# Changes to an antibody Fv against a bacterial translational machinery protein

The target, a bacterial translational machinery protein or one domain of it: MNNYVVWLDSKDAHIFSLKTTGIEKTHLKKSESDHHRTPKSDMHKDKNAEPYYHHLAERLKDADQVLLMGPGLAKTHFKDYLDSHEANTLAKKIIGIETVEKMTENQIMASARKFFKHYDLFNSPI

The starting Fv, with heavy and light chains each numbered sequentially: VH: QVQLVQSGAEVKKPGASVKVSCKAFGYIFKYSTSHWVRQAPGQGLEWVGWILMGKGRTNYAQKFQGRVTMTRDTSISTAYMELSRLRSDDTAVYYCARFGFIFGTLDIWGQGTMVTVSS VL: DIQMTQSPSSVSASVGDRVTIACRASESVDGFLNWYQQRPGKAPQLLIYADSILKSGVPSRFSGSGSGTDFTLTINSLQPEDFATYYCQQLNSRSLTFGGGTKLEIK

Modelled complex:
Amino acid sequence: MNNYVVWLDSKDAHIFSLKTTGIEKTHLKKSESDHHRTPKSDMHKDKNAEPYYHHLAERLKDADQVLLMGPGLAKTHFKDYLDSHEANTLAKKIIGIETVEKMTENQIMASARKFFKHYDLFNSPI
Amino acid sequence: QVQLVQSGAEVKKPGASVKVSCKAFGYIFKYSTSHWVRQAPGQGLEWVGWILMGKGRTNYAQKFQGRVTMTRDTSISTAYMELSRLRSDDTAVYYCARFGFIFGTLDIWGQGTMVTVSS
Amino acid sequence: DIQMTQSPSSVSASVGDRVTIACRASESVDGFLNWYQQRPGKAPQLLIYADSILKSGVPSRFSGSGSGTDFTLTINSLQPEDFATYYCQQLNSRSLTFGGGTKLEIK
Repeated sequence: MNNYVVWLDSKDAHIFSLKTTGIEKTHLKKSESDHHRTPKSDMHKDKNAEPYYHHLAERLKDADQVLLMGPGLAKTHFKDYLDSHEANTLAKKIIGIETVEKMTENQIMASARKFFKHYDLFNSPI
Repeated sequence: QVQLVQSGAEVKKPGASVKVSCKAFGYIFKYSTSHWVRQAPGQGLEWVGWILMGKGRTNYAQKFQGRVTMTRDTSISTAYMELSRLRSDDTAVYYCARFGFIFGTLDIWGQGTMVTVSS
Repeated sequence: DIQMTQSPSSVSASVGDRVTIACRASESVDGFLNWYQQRPGKAPQLLIYADSILKSGVPSRFSGSGSGTDFTLTINSLQPEDFATYYCQQLNSRSLTFGGGTKLEIK
């Protein structure tokens, strides 16, 4: 099972893959995503943010469960993006959206492990 | 602003049922879990059960099995608890609370709904 | 199910005093112990989570400690607004268990 946690704000996403053999970490900056993907003619939503969300979604393609974390609205806007572009796929893999303050990588990972532990407990058959 | 707003006080006769509502504001309802906790006058907190807002799965304290039903309506971000075959010792304030999966805590509470059962 | 025993059931103290409240679980679990404060006529509010971590905005005069089956809440330099009832709580498999509560009365 490929569990992911993404801590994101309007400028940066920190992507952690919680695999059986360890943790893989990836950092995506909004500015790195601006140059390559979404035509500027697609102009009705967060027009400067769609390439960023597109690249983030590409990094999550093999996810089974995704926890989104962050201090502001970026996590909600990313969920809205997924509902519009990945409704039957990745959007269904989002299992939580948590408002949190700025955190270290170790704090993000500890919080994610606790979240998945509690989530799996309540979602397991009785 | 994150908050939970519950329906108003209820007065019921023994044998009746009551359905309490809990409307959520300021967070994405379908990813949440609501817990129901009651408090009889002058007494402590007693956990009643929980409901997962996304899947509708429930788990009830053994004491309430067969008498409590928890439901939700995601379209209006509202959770419900119905308690049937009321008796005088069901007189209590009934709270809804959001469960925070990260910390395993009841981090947001409704204002409470007084249910009075009297003949 | 886990039984949570909380003591004392009530305590009277003066402003400035140090108060300690105990909570004992019937068995050790992989859950964390949480503390809630309930002021008269109000809903409970989360005070301490994960045994010892203060929720944001909680004054530093509050502290939690303990592990396994034995836990304590300590209030240093008691203030008038600390008049409340305090509950411990643990997640037990798929259910929550509360202690019986400790009513703190200011002399």

All structures and outcomes here are predicted by a model and have not been checked by experiment.

## Light R to G at position 94

How should the variant with R to G at light position 94 rank against the starting design? Far below it in predicted binding.

Light R94, in CDR-L3, hydrogen-bonds to the backbone of target P125 and rests against target I126. With glycine, the model cannot place the binder reliably. Losing the long side chain plausibly releases this target loop, and glycine may also loosen the CDR. The starting design remains the parent sequence, on which further changes are made.

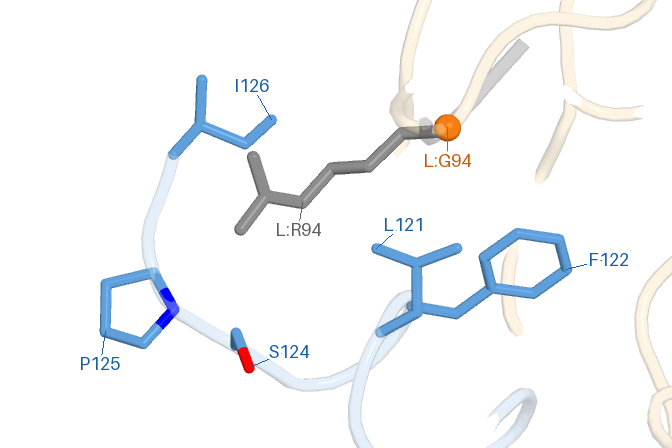
Light R to G at position 94 is overlaid on the starting pose, with the old residue gray, the new one orange and target L121, F122 and S124 to I126 blue. Throughout, dashed lines are the polar contacts of just the one model drawn; the description keeps to bonds found in a majority of the models.

## Heavy I to N at position 28 and Y to P at position 31

What verdict would you give I to N at heavy position 28 with Y to P at heavy position 31? Unfavourable; predicted binding goes down.

In CDR-H1, heavy I28 touches target I97, while heavy Y31 lies along target I94 to I97 and hydrogen-bonds to target K79. Neither replacement keeps a stable contact. Uncovering this largely nonpolar stretch probably outweighs the hydrogen bonds gained elsewhere, though the two changes cannot be separated. Both are dropped.

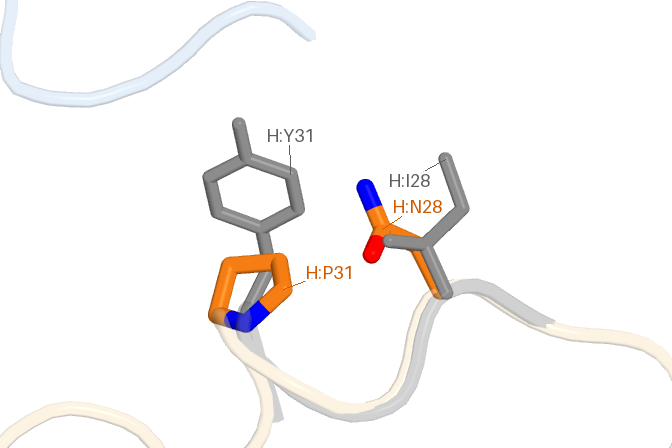
Heavy I to N at position 28 and Y to P at position 31 are shown with the old binder overlaid on the new pose.

## Heavy F to L at position 103

What happens to affinity when F to L is introduced at heavy position 103? Predicted affinity rises.

This CDR-H3 residue only grazes target H118, before and after, so its contacts do not explain the gain. Perhaps the smaller side chain suits the loop's own packing. Heavy L103 joins the parent sequence.

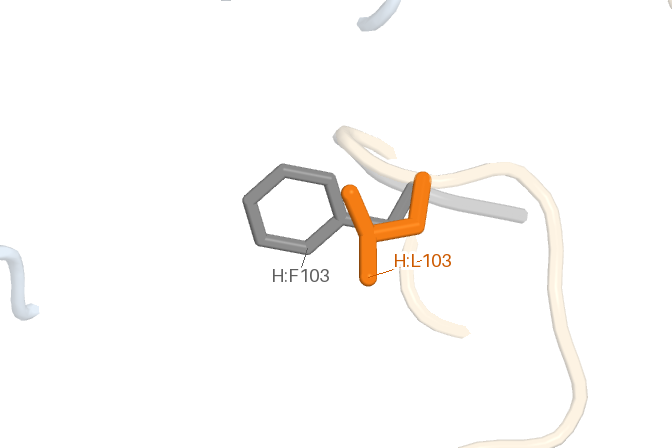
Heavy F to L at position 103 is shown with no target residue near enough to draw.

## Heavy F to Y at position 101

What's the likely effect of F to Y at heavy position 101? A large loss in predicted binding.

Heavy F101, in CDR-H3, sits among target F115, H118, Y119 and F122. Tyrosine keeps only F122 of these, reaching target L67 and forming a backbone hydrogen bond to target E98. The binder shifts, and heavy Y31 loses its bond to target K79. The added hydroxyl seems poorly accommodated in this aromatic patch, and the change is dropped.

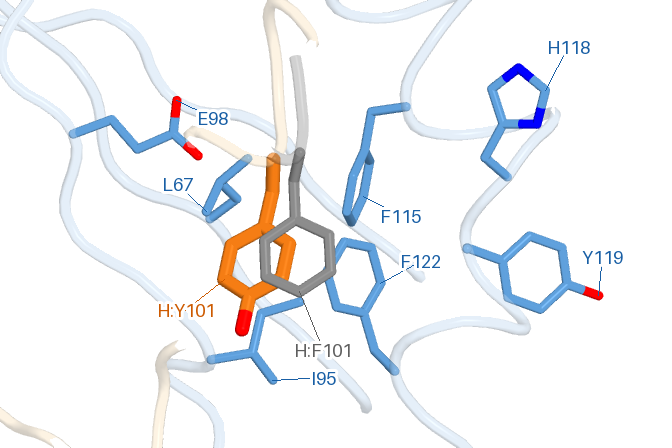
Heavy F to Y at position 101 is shown with target L67, E98, F115, H118, Y119 and F122.

## Heavy Y to T at position 31 and I to L at position 102

Does Y to T at heavy position 31 with I to L at heavy position 102 make the binder stick better? No, predicted binding is much worse.

Heavy T31 only brushes target I95 and G96, and the hydrogen bond to target K79 is gone. In CDR-H3, heavy L102 trades target F115 for M69 and V100. Threonine is probably too short to stand in for tyrosine, but either change could contribute. Neither is kept.

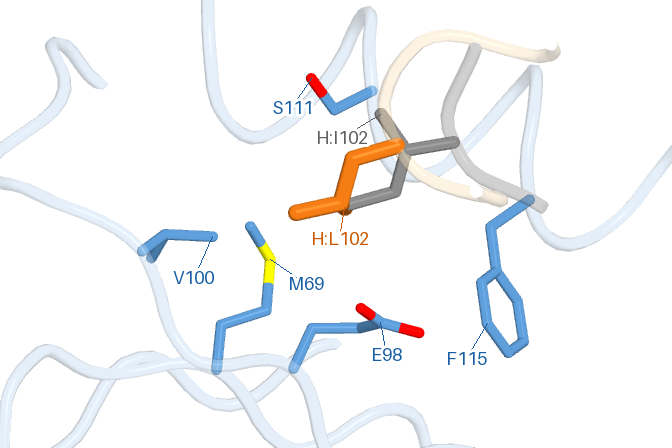
Heavy I to L at position 102 is shown with target M69, E98, V100, S111 and F115.

## Heavy R to F at position 57 and L to I at position 103

Does R to F at heavy position 57 with L to I at heavy position 103 disrupt association? Yes, the model predicts severe disruption.

Heavy R57, in CDR-H2, hydrogen-bonds to the backbone of target F122 and S124. A phenyl ring cannot donate such bonds and simply leans on target N123. Heavy position 103 stays at the interface's edge, but it has already mattered from there, so it may share the blame. The parent sequence stands.

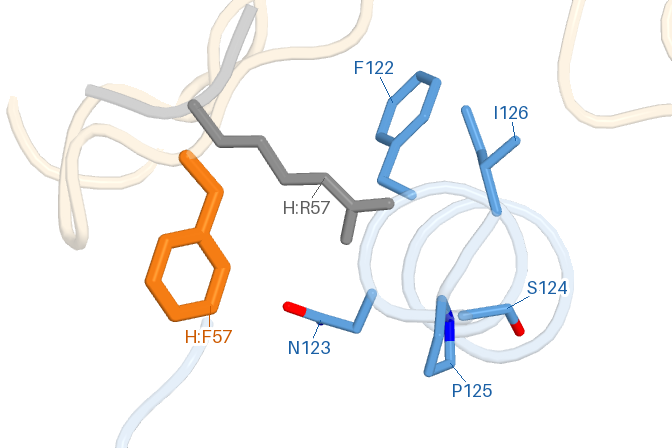
Heavy R to F at position 57 is shown beside target F122 to I126.

## Heavy F to S at position 99 and light L to D at position 91

How should F to S at heavy position 99 with L to D at light position 91 rank against the parent sequence? Far below it in modelled binding.

Heavy F99, in CDR-H3, presses against target H118 and F122, and serine loses both. Light position 91, in CDR-L3, gives up target L121 for contacts with target H118 and a salt bridge with target K114. The binder moves, breaking the bond from heavy Y31 to target K79. The new charge pair apparently cannot repay the lost nonpolar packing, and both changes are dropped.

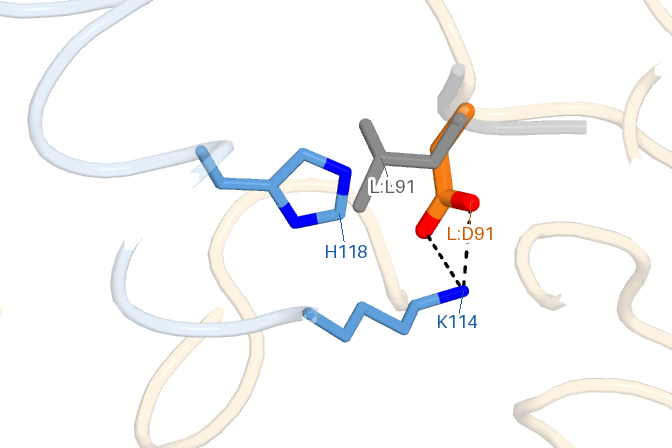
Light L to D at position 91 is shown with target K114 and H118, the old binder overlaid on the new pose.

## Heavy K to S at position 30 and Y to F at position 31

What verdict would you give K to S at heavy position 30 with Y to F at heavy position 31? Unfavourable; computed binding declines.

Replacing heavy K30 removes a positive charge near target K79, which might be expected to help. Heavy F31 still covers target I94 to I97 but lacks the hydroxyl that bonds to K79. This suggests that the hydrogen bond matters, although the paired change and rearranged CDR-H3 contacts leave room for doubt. Neither change is kept.

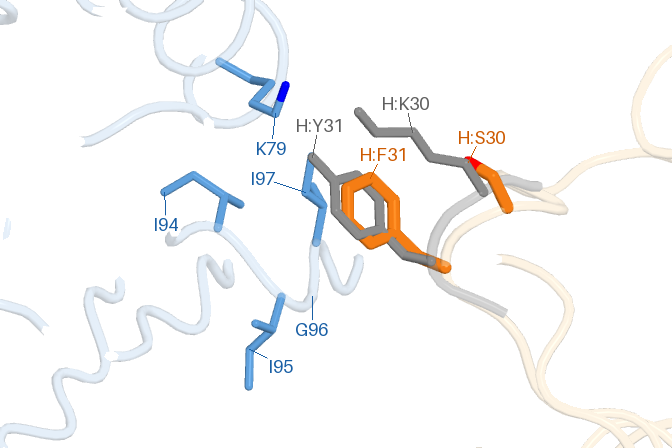
Heavy K to S at position 30 and Y to F at position 31 are shown with target K79 and I94 to I97.

## Heavy I to F at position 28 and F to L at position 101

What happens to affinity with I to F at heavy position 28 and F to L at heavy position 101? It is predicted to rise.

The larger heavy F28 keeps target I97 and reaches K75 and T76 on a target helix. Heavy L101 keeps target F115 but leaves H118, Y119 and F122 for the target strand at G96 and E98. Heavy L101 and I102 both gain backbone hydrogen bonds to target E98. Wider coverage or a better-seated CDR-H3 could explain the gain, and both changes enter the parent sequence.

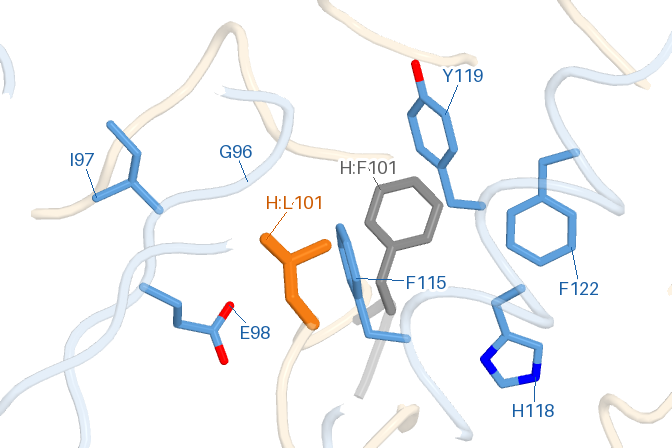
Heavy F to L at position 101 is shown with target G96 to E98, F115, H118, Y119 and F122.

## Heavy F to M at position 28 and I to V at position 102

What's the likely effect of F to M at heavy position 28 with I to V at heavy position 102? Likely no real change in predicted binding.

Heavy M28 holds target I97 but lets go of target K75 and T76. Heavy V102 loses target L67 while keeping its other packing and its backbone hydrogen bonds. Both sites seem to tolerate these nonpolar substitutes, unless opposing effects cancel. The parent sequence is unchanged.

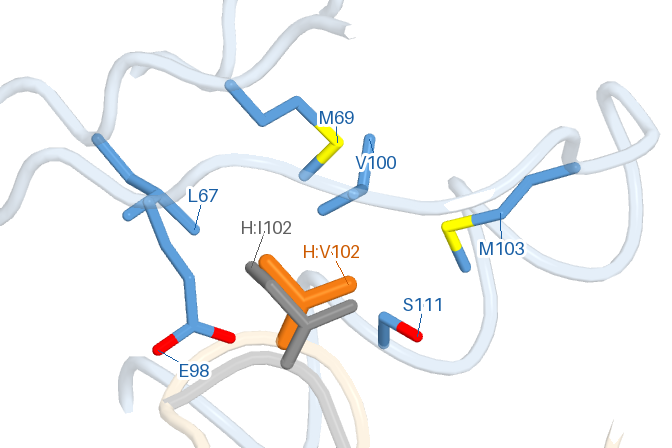
Heavy I to V at position 102 is shown with target L67, M69, E98, V100, M103 and S111.

## Heavy R to V at position 57 and L to I at position 101

Would R to V at heavy position 57 with L to I at heavy position 101 tighten the binder's hold? No, binding is expected to be much worse.

Heavy R57 bonds to the backbone of target F122, N123 and S124, whereas valine scarcely reaches F122. Heavy I101 still touches target E98 and F115, but it and heavy I102 lose their backbone bonds to E98. The missing arginine is a plausible cause, and isoleucine's branching near the backbone may add to it. Both changes are dropped.

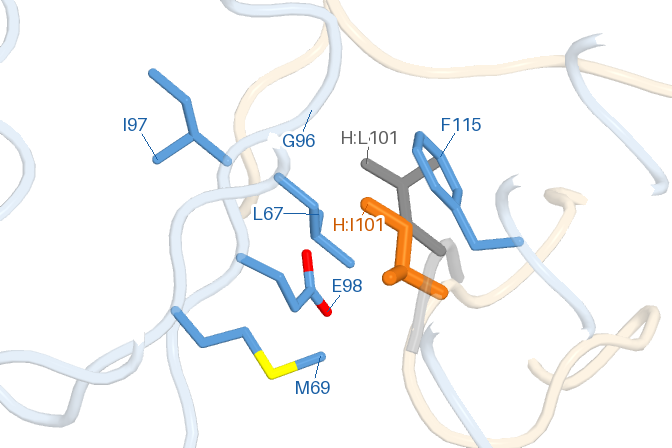
Heavy L to I at position 101 is shown with target L67, M69, G96 to E98 and F115.

## Heavy L to H at position 101 and light L to V at position 91

Does L to H at heavy position 101 with L to V at light position 91 disrupt association? Yes, modelled association weakens.

Heavy H101 leaves target G96 and E98 and sits against target F115 and F122. The shorter light V91 keeps a backbone bond to target H118 but loses F122. Added polarity at one site or reduced reach at the other may be responsible. The parent sequence stands.

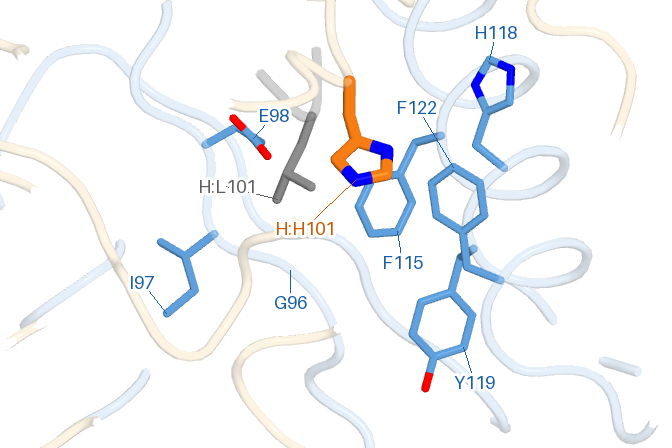
Heavy L to H at position 101 is shown with target G96 to E98, F115, H118, Y119 and F122.

## Heavy L to S at position 52 and F to I at position 99

Where should L to S at heavy position 52 with F to I at heavy position 99 rank? Far below the parent sequence in predicted binding.

Heavy L52, in CDR-H2, and heavy F99 both touch target F122, and F99 also meets target H118. The variant has no dependable modelled placement, so its contacts are unknown. Shrinking two neighbours of target F122 probably undoes the pocket around it. Neither change is kept.

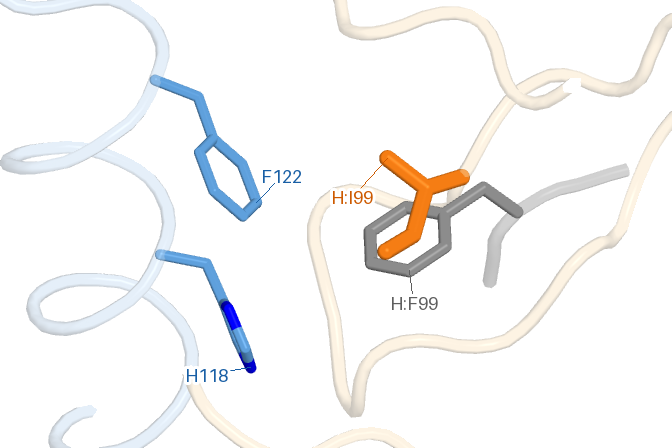
Heavy F to I at position 99 is shown with target H118 and F122.

## Light F to L at position 32 and S to T at position 93

What verdict would you give F to L at light position 32 with S to T at light position 93? Neutral; predicted binding is about flat.

Light F32, in CDR-L1, lies against target K114, K117 and H118, while leucine only skims H118. Light position 93 remains peripheral, near target L121. The ring may contribute little on this polar, positively charged surface, or new contacts from heavy L101 to target H118 may compensate. The parent sequence is retained.

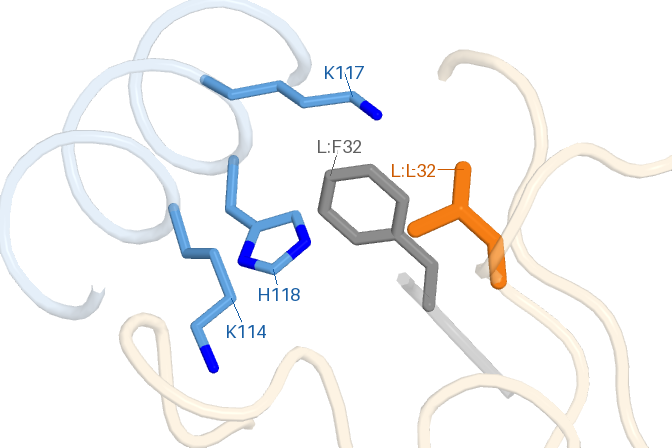
Light F to L at position 32 is shown with target K114, K117 and H118.

## Heavy T to V at position 33 and light F to E at position 32

What happens to affinity with T to V at heavy position 33 and F to E at light position 32? Computed affinity rises.

Heavy T33, in CDR-H1, has no lasting target contact, but the similarly sized, nonpolar valine meets target F122. Light E32 forms a salt bridge with target K117 and a hydrogen bond to target H118. Heavy L101 also moves from the target strand to H118 and F122. Each change appears to match its surroundings, though neither is tested alone, and both are kept.

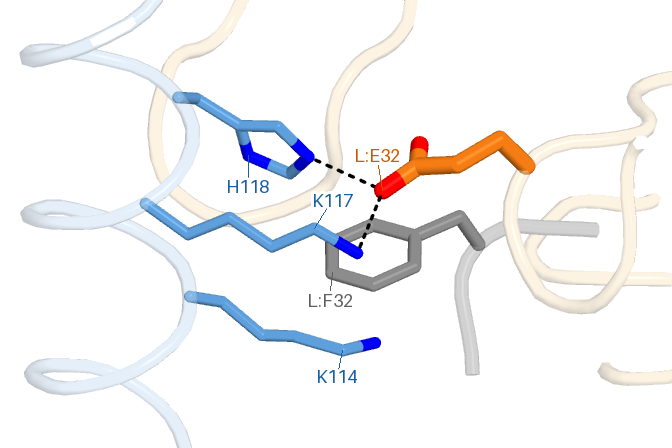
Light F to E at position 32 is shown with target K114, K117 and H118.

## The combined changes and what the target wants

The best design carries heavy I to F at position 28, T to V at position 33 and F to L at positions 101 and 103, plus light F to E at position 32. It is predicted to bind far better than the start, with a confidently modelled interface.

Its sequence: VH: QVQLVQSGAEVKKPGASVKVSCKAFGYFFKYSVSHWVRQAPGQGLEWVGWILMGKGRTNYAQKFQGRVTMTRDTSISTAYMELSRLRSDDTAVYYCARFGLILGTLDIWGQGTMVTVSS VL: DIQMTQSPSSVSASVGDRVTIACRASESVDGELNWYQQRPGKAPQLLIYADSILKSGVPSRFSGSGSGTDFTLTINSLQPEDFATYYCQQLNSRSLTFGGGTKLEIK

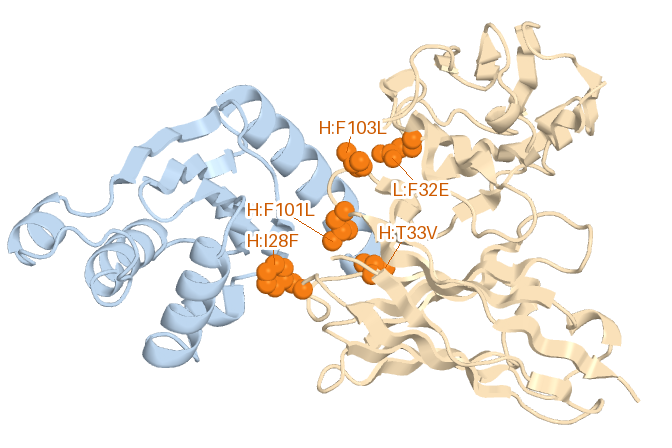
The final complex shows the target in pale blue and the binder in pale orange, with side chains that differ from the start as orange spheres.

The predictions favour nonpolar packing on the target helix bearing F115, H118, L121 and F122, supplied by heavy V33, W50, F99, L101 and I102 and light L91. Along target I94 to I97, they favour a sizeable nonpolar residue at heavy position 28 and tyrosine at heavy position 31, whose hydroxyl reaches target K79. Leucine is preferred at heavy position 103, for reasons the contacts do not reveal.

Around this core, the predictions favour arginines at heavy position 57 and light position 94 to bond with the backbone of target L121 to P125, and probably glutamate at light position 32 facing target K117. They argue against removing those arginines, replacing heavy Y31, placing a polar ring at heavy position 101 or stripping the packing around target F122. Most of these preferences come from paired changes, so the share of each position remains an inference.